Nanobody design against a bacterial thiamine pyrophosphate enzyme N-terminal TPP-binding domain-containing protein

Target sequence: MRADTTLATSVGLYAELRRQGYDFFIGVPCSGLKPFLRDLEADAPHPFIPAPREDVALALAAGAAMGGRKPVVYLQSSGLGHLVNPITSLLQPYGMNVHLLISLRTEPFEHHQMGKVAVPLLELLRYDDYTLVRDPKCDA

Starting nanobody, numbered sequentially along the chain, as is the target: QVQLQESGGGLVQAGGSLRLSCVASGRTFYGRRRVWFRQAPGKERKFVAAIRTLTTEYAESVKGRFTISRDNAKNTVHLQMNSLKPEDTAVYYCHSSRNTGGADYWGKGTQVTVSS

Structure prediction before any mutation:
């Protein structure tokens, strides 16, 4: 089978990640993850930490992993390009575990190509610690 | 070094159940893709089931009968096999991809034999 394209449901996404022990959340907010972000923000003991860019989020998540946390980095698929360097030069050489929660975006039309590239890019990088969430659009 | 170790195989009558386990050591895999394959005598290895953090995949031949799950605290993946058929007889291997070049990680396998 080509790269796993099974998409997660949006119902209870944050709660399930917490149940599995994920305890550090950082990323670039987008509308495709609104139910997840709403639940994250409502969980007062956990800080809501929006990052200015996906590579910054990943670097901070890597630091959290070194400190013993189980991080999740959330982003829309268009931001995956920012992660190529930190995946290949930080996470993979040092064996760091960072889960990527990726909202797949294929709309509007100018995002169509990146929506198609995201999964093949993850395959090329040999990075398989991710969850895909289908979303028609991400609000800024 | 990463090692994958399967357990839980055995002999069971058709219609019975078995639960396989795969423990990983040497590094944690958390939400990374963990996979079960199986190989019947004289056949190629075939995909059975895979799990990520929030999603699962199943071969059509096992849907509704097999359930993959994981216990991240123990770095363990399970395959609950119900309603077993003689056609399920195989060596079951657990598998994880290598992040960088080199061979993927494979367990040594555990035999499952379903008698009619």
């Amino acid at each position: 089978m080509r790269a796993d394209t099974t998409l997660a449901t949006s119902v209870g996404l944050y709660a399930e990640l917490r149940r599995q022990g994920y305890d550090f959340f950082i990323g670039v907010p987008c509308s495709g993850l609104k139910p997840f972000l709403r639940d994250l923000e409502a969980d007062a003991p956990h800080p809501f930490i929006p990052a200015p860019r996906e590579d910054v989020a990943l670097a901070l998540a890597a630091g959290a992993a070194m400190g013993g946390r189980k991080p999740v980095v959330y982003l829309q698929s268009s931001g995956l390009g920012h992660l190529v360097n930190p995946i290949t030069s930080l996470l993979q050489p040092y064996g760091m575990n960072v889960h990527l929660l990726i909202s797949l975006r294929t709309e509007p039309f100018e995002h169509h190509q990146m929506g198609k590239v995201a999964v093949p890019l993850l395959e090329l990088l040999r990075y398989d610690d991710y969850t895909l969430v289908r979303d028609p659009k991400c609000d800024a | 070094q990463v090692q994958l170790q399967e357990s839980g195989g055995g002999l069971v009558q058709a219609g019975g159940s078995l639960r396989l386990s795969c423990v990983a050591s040497g590094r944690t895999f958390y939400g990374r893709r963990r996979v079960w394959f199986r190989q019947a005598p004289g056949k190629e290895r075939k995909f059975v089931a895979a799990i990520r953090t929030l999603t699962t995949e199943y071969a059509e031949s096992v849907k509704g009968r097999f359930t993959i799950s994981r216990d991240n605290a123990k770095n363990t993946v399970h395959l609950q096999m119900n309603s077993l058929k003689p056609e399920d007889t195989a060596v079951y291997y657990c598998h994880s991809s290598r992040n960088t070049g080199g061979a993927d990680y494979w367990g040594k396998g555990t035999q499952v034999t379903v008698s009619s």

All structures and outcomes here are a model's predictions, and none is a laboratory measurement.

Variant 1. Due to R52M in CDR2 and R98D in CDR3, the predicted interaction is undermined. The starting nanobody, which is the first template, has no reliable placement on the target, and neither does this variant. The pair removes positive charge and adds negative charge, but there are no dependable contacts to explain the result.

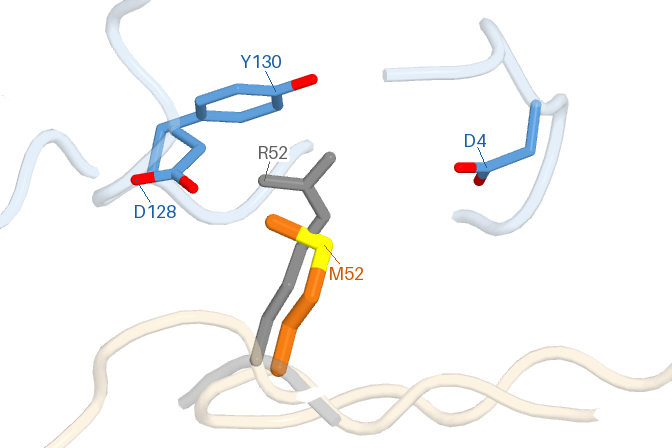
Binder mutation R52M near target D4, D128 and Y130, with the old side chain in gray, the new one in orange and target residues in blue. Here and below, any dashes link polar atoms that lie close in one sampled model; the text goes by what most predictions agree on, which may be fewer bonds.

Variant 2. Swap in D104Q and the nanobody ends up a weaker predicted binder. The mutation replaces a CDR3 carboxylate with a longer, neutral amide. The model cannot place either version with confidence, so no particular contact can be blamed. The template stays as it is.

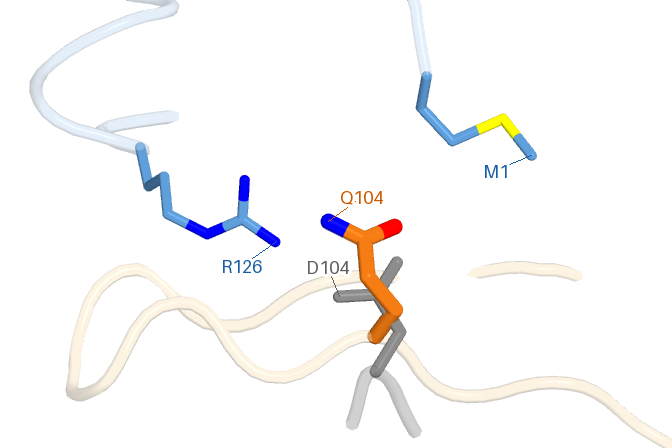
Binder mutation D104Q with target M1 and R126.

Variant 3. The model says that T53N in CDR2 and N99W in CDR3 together weaken the interface. One mutation trades a branched hydroxyl side chain for an amide, and the other introduces a large aromatic ring. The pose remains uncertain, which leaves the loss unexplained, and both are dropped.

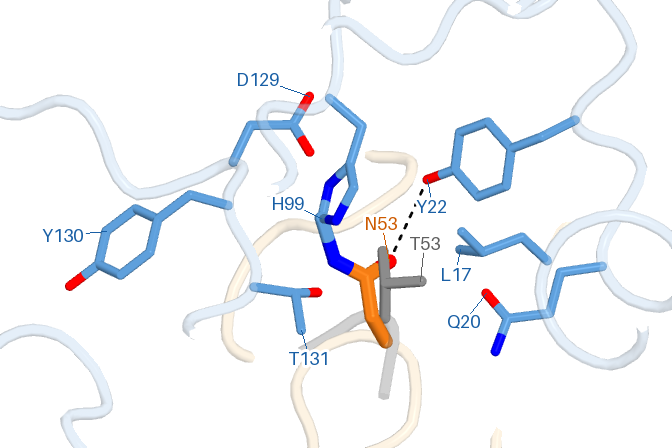
Binder mutation T53N with target Q20, Y22, H99 and their neighbors.

Variant 4. Basically, N99S pushes predicted binding upward. The nanobody now settles into a credible pose, with its S99 in CDR3 resting against target Q92. A small side chain may let the loop approach the target more closely than asparagine or tryptophan allows. This variant becomes the template.

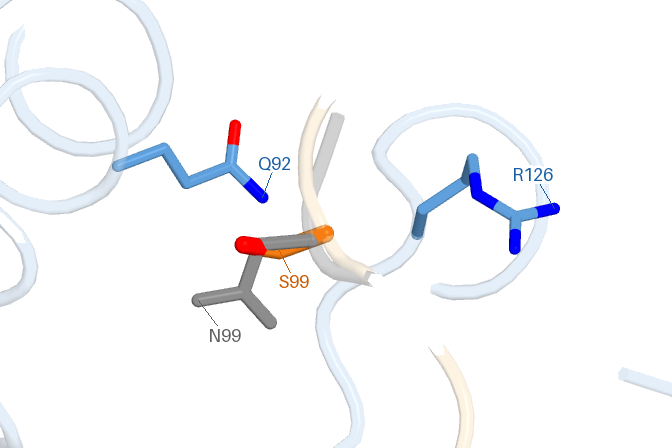
Binder mutation N99S with target Q92 and R126.

Variant 5. The R52V variant is predicted to bind the target far worse. In the template, binder R52 hydrogen-bonds to the backbone of target D128, and both bonds to and lies against target Y130. Valine has neither the reach nor the donor groups for this, and the defined pose disappears. Since the mutation is made alone, R52 looks like an anchor, and it is retained.

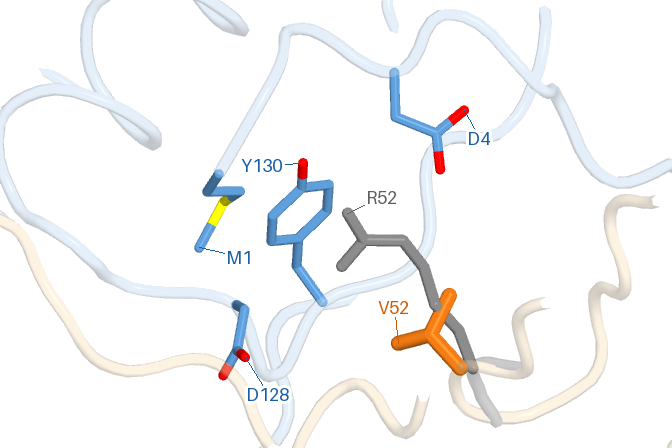
Binder mutation R52V laid onto the earlier design's pose, with target D4, D128 and Y130.

Variant 6. Our calculations indicate that R32Y, R33K, R52H and T53L together strongly disfavor complex formation. In the template's CDR1, R32 forms a salt bridge with target D128 and touches D129, while R33 leans on D128. Binder T53 hydrogen-bonds to target Y22 and, through its backbone, to Q20, and it nestles against Y22 and H99. The variant has no trustworthy pose and is discarded. Replacing binder R52 could be enough to explain this, but the mutations cannot be separated.

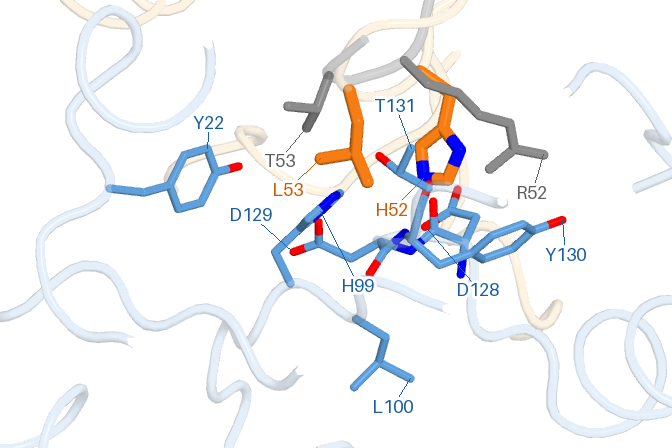
Binder mutations T53L and R52H laid onto the earlier design's pose, with target Y22, H99, D128 and Y130.

Variant 7. Due to R27L, R33H, R52L and S97R, the predicted interaction is severely undermined. The template uses R27 in CDR1 to hydrogen-bond to target N97, and S97 in CDR3 to bond to target D128. These positions change along with binder R33 and R52, and the model can no longer dock the nanobody reliably. The loss of R52 is again a plausible cause, so the result says little about the other mutations. The template is unchanged.

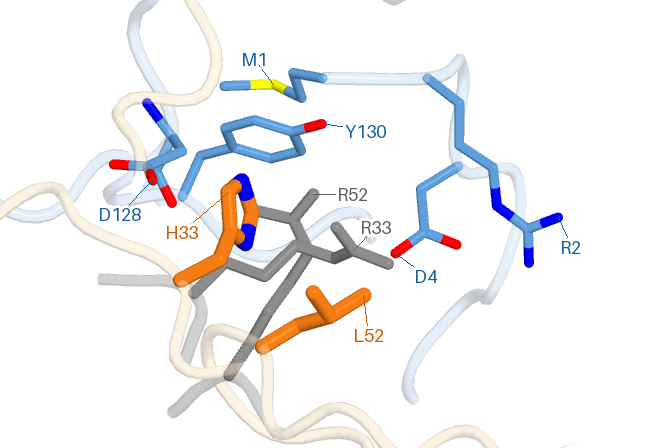
Binder mutations R52L and R33H laid onto the earlier design's pose, with target R2, D128 and Y130.

Variant 8. Swap in R32P, R33Q, L54I and E57I and the nanobody ends up a much weaker predicted binder. In the template's CDR2, L54 sits among target L13, E16, L17 and T131, whereas E57 only grazes target D4 and T6. The variant loses its pose and is set aside. It gives up the CDR1 arginines beside target D128, and proline may also distort that loop, though no single mutation is shown to be responsible.

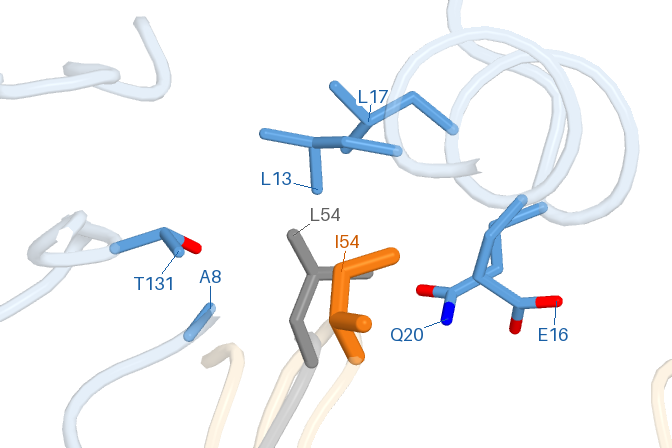
Binder mutation L54I with target L13, E16, L17 and T131.

Variant 9. The model says that T28N, Y30S, L54Y and E57M greatly weaken the interface. In the template's CDR1, T28 brushes target N97 and Y30 lies against target K70 and N97. Serine cannot cover the same surface as that ring, and tyrosine may be too bulky for the site that binder L54 fills. Either could contribute to the lack of a settled pose, and none of the mutations is kept.

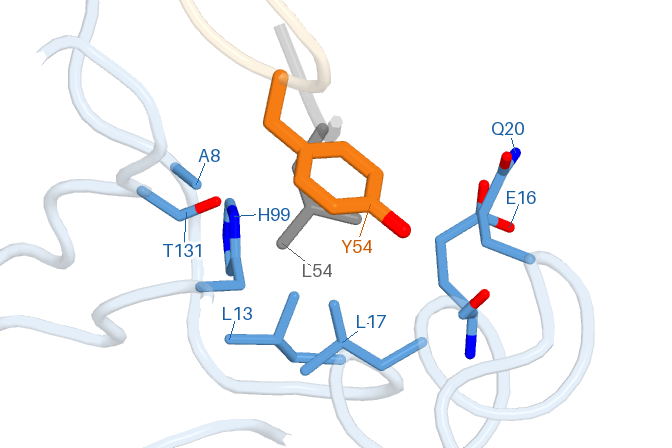
Binder mutation L54Y with target L13, E16, L17 and T131.

Variant 10. Basically, S97R on its own pushes predicted binding upward. Binder S97 hydrogen-bonds to target D128, while the longer arginine reaches target E123 to form a salt bridge and lies along target R126. The new pairing and packing appear to outweigh the nearby positive charge of R126. The same mutation is part of variant 7, which shows how a group can mask a useful change. This variant becomes the template.

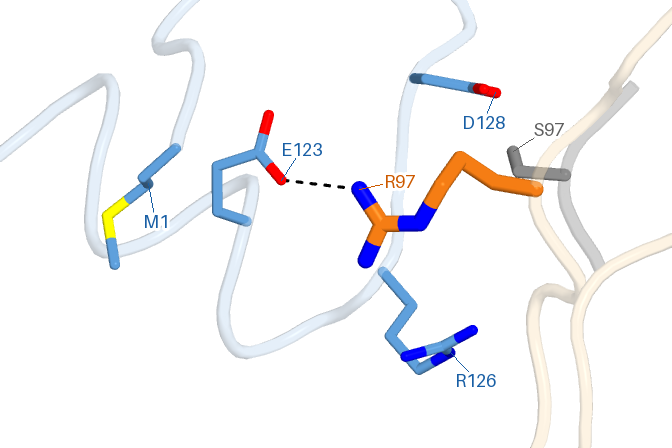
Binder mutation S97R with target E123, R126 and D128.

Variant 11. The D104F variant is predicted to bind the target far worse. Binder D104 forms a salt bridge with target R126 in the template, and with phenylalanine there the model finds no convincing pose. Neutral glutamine also loses ground in variant 2, which suggests that the negative charge matters. D104 stays.

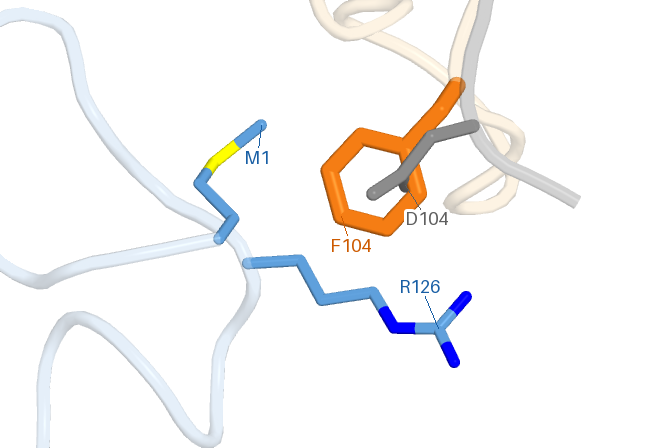
Binder mutation D104F with target M1 and R126.

Variant 12. Our calculations indicate that L54V with T100S favors complex formation. Binder L54 touches target E16, L17 and T131 in the template, and the shorter valine touches L13 and T131, keeping a nonpolar group against this patch. In CDR3, position 100 makes only glancing contact with target R126 before and after. These small changes do not clearly explain the gain or show which mutation supplies it. Both enter the template.

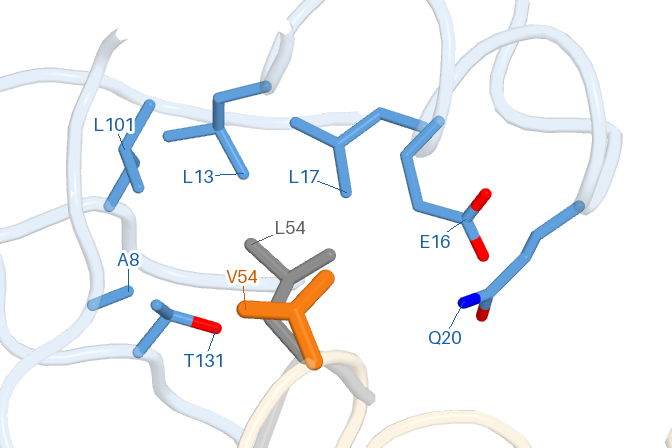
Binder mutation L54V with target L13, E16, L17 and T131.

Variant 13. Due to Y30D and R98L, the predicted interaction is reinforced. Binder D30 forms a salt bridge with target K70, where tyrosine only packs, and the backbone hydrogen bond of binder position 98 moves from target R126 to N97. The pose shifts as well. Binder R32 gains a hydrogen bond to target N97 and a salt bridge with D129, and the backbone of binder T56 bonds to target T6. Binder R97 loses its hold on target E123 and R126. The benefit may come from the rearrangement as a whole, and both mutations are carried forward.

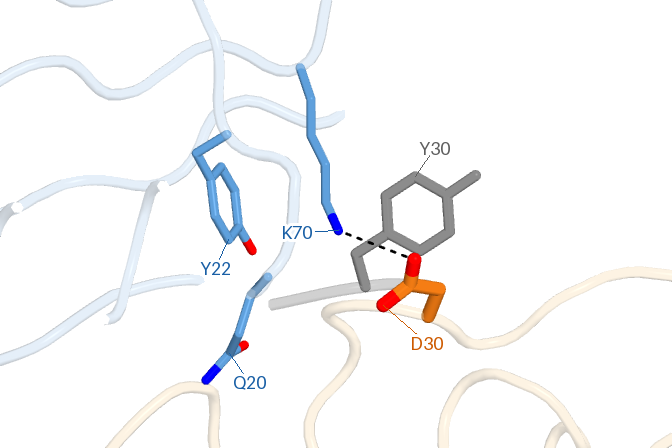
Binder mutation Y30D with target Q20, Y22 and K70.

Variant 14. Swap in V54A and S100T and the nanobody ends up a much weaker predicted binder. In the shifted template, binder S100 rests against target Y127 and hydrogen-bonds to the D128 side chain and the backbone of D128 and D129, while its own backbone bonds to target Q92. Threonine keeps only the Y127 contact, perhaps because its extra methyl fits poorly in this pose. Binder A54 still touches target T131 but no longer reaches L13, and a salt bridge between binder E57 and target R2 is lost. Either mutation could be responsible, and neither is kept.

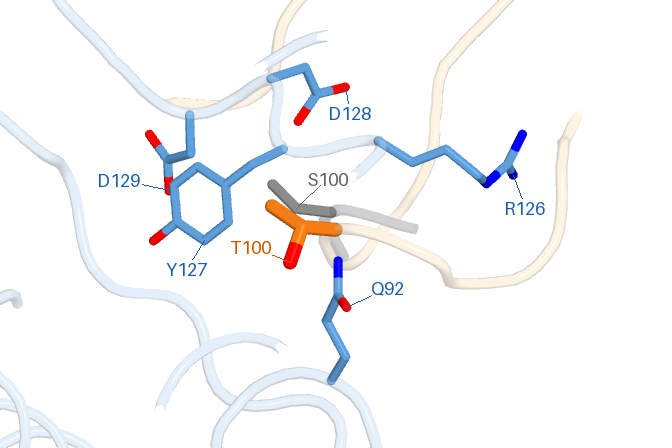
Binder mutation S100T with target Q92, Y127, D128 and D129.

Variant 15. The model says that R32F greatly weakens the interface. Binder R32 hydrogen-bonds to target N97 and forms salt bridges with D128 and D129, whereas phenylalanine merely lies against N97 and D129. The pose shifts, giving binder R27 and R52 new polar contacts but pulling binder R33 and R97 from target D128 and binder V54 from target T131. A nonpolar ring seems a poor match for this acidic, polar surface. The template stands.

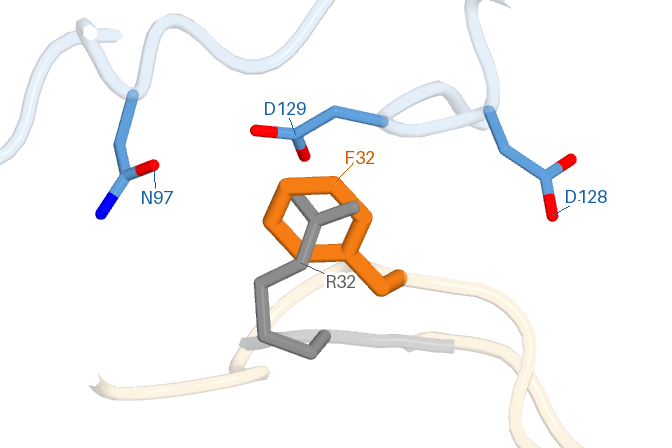
Binder mutation R32F with target N97, D128 and D129.

Variant 16. Basically, R32N, R34V, T53V and G101T together push predicted binding upward. Binder N32 gives up arginine's salt bridges but touches target D129 and hydrogen-bonds to its backbone, so a positive charge here appears dispensable. Binder V53 keeps threonine's backbone bond to target Q20 and its packing against Y22 and H99. Binder position 34 has no lasting contact either way, and T101 loses the backbone bonds that G101 makes to target R126. As the pose shifts, binder R52 gains a salt bridge with target D128 and binder R27 bonds to the backbone of target G95. Binder D30 moves from target K70 to N97, while binder R33 and V54 leave target D128 and T131, respectively. No one mutation can be credited for this mixed exchange, and all four enter the template.

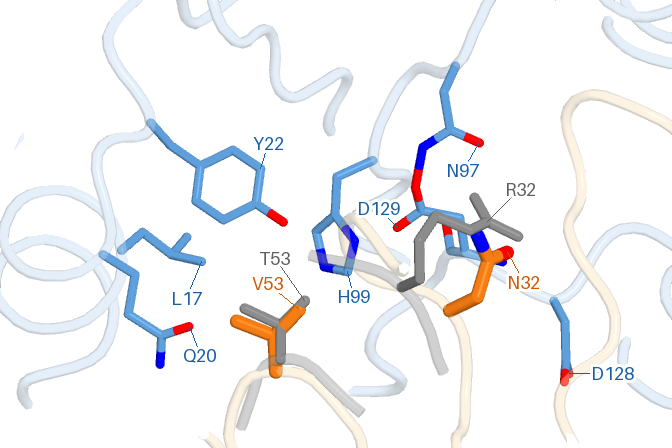
Binder mutations T53V and R32N with target Q20, Y22, H99 and D129.

Variant 17. The variant with R27Y, G31R, R33Q and V54T is predicted to bind the target far worse, and it has no dependable pose. In the template, the backbone of binder G31 hydrogen-bonds to target D129, a close approach that arginine might obstruct. Binder R27 bonds to the target G95 backbone, and binder V54 rests against target L13 and E16, where threonine would add a polar group. Removing binder R33 should ease repulsion from target R2, but any such benefit does not rescue the set, which is dropped.

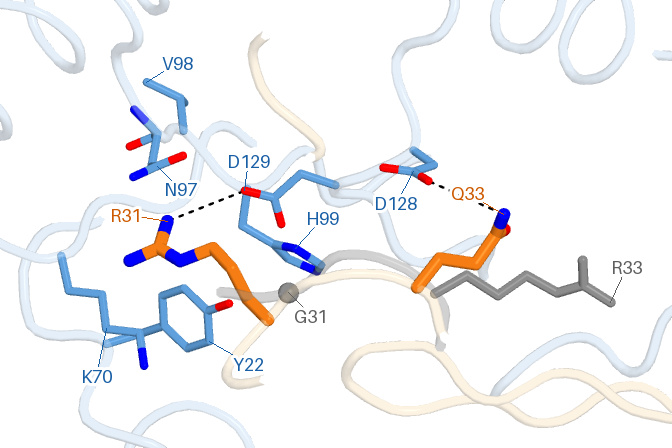
Binder mutations G31R and R33Q with target N97, D128 and D129.

Variant 18. Our calculations indicate that R97Y strongly disfavors complex formation. In this template, binder R97 again forms a salt bridge with target E123 and lies along R126. Tyrosine touches target M1, R126 and D128 and bonds to the R126 backbone, but cannot supply the salt bridge. Binder S99 also loses its backbone bond to target Q92, and new bonds from binder R33 and N72 do not compensate. With variant 10, this suggests that arginine's charge and reach are worth more here than aromatic packing, so R97 stays.

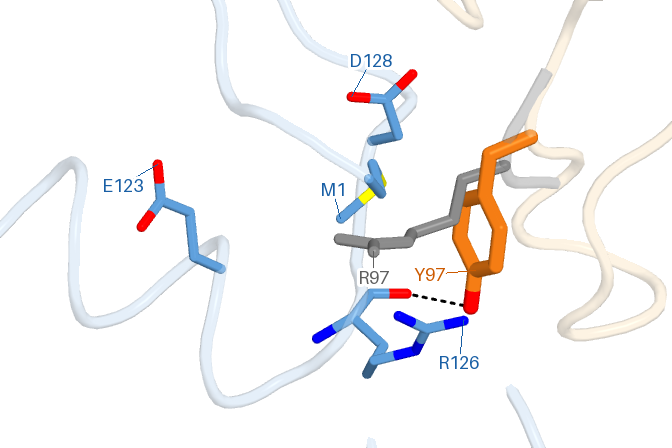
Binder mutation R97Y with target M1, E123, R126 and D128.

The best design overall is variant 16, which has a confidently modelled interface and is predicted to bind far better than the start. It carries Y30D, R32N, R34V, L54V, T53V, S97R, R98L, N99S, T100S and G101T.

Final sequence: QVQLQESGGGLVQAGGSLRLSCVASGRTFDGNRVVWFRQAPGKERKFVAAIRVVTTEYAESVKGRFTISRDNAKNTVHLQMNSLKPEDTAVYYCHSRLSSTGADYWGKGTQVTVSS

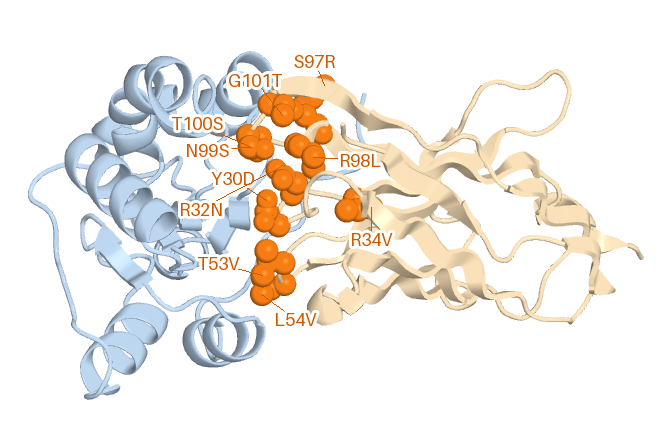
The whole final complex, with the target in pale blue, the binder in pale orange and side chains that differ from the start as orange spheres.

The predictions favor a binder that engages the target's stretch from E123 to Y130 with well-placed polar side chains. Single mutations support arginine at binder position 52 for target D128 and Y130, arginine at 97 for target E123, and aspartate at 104 for target R126. They also support serine at binder position 99, which in the final pose lies against target Y127 and bonds to Q92 and the backbone of D128 and D129.

With less certainty, since the evidence comes mostly from grouped mutations, the predictions favor glycine at binder position 31 and a polar arginine or asparagine at 32, beside target D129, along with serine at 100. In CDR2 they favor compact side chains such as valine, at 53 against target Y22 and H99 and at 54 against target L13 and E16. They disfavor removing the charge at binder positions 52, 97 or 104, and placing aromatic rings at 32, 97 or 104. Every variant that replaces binder R52 is predicted to bind worse, making it the first residue to preserve.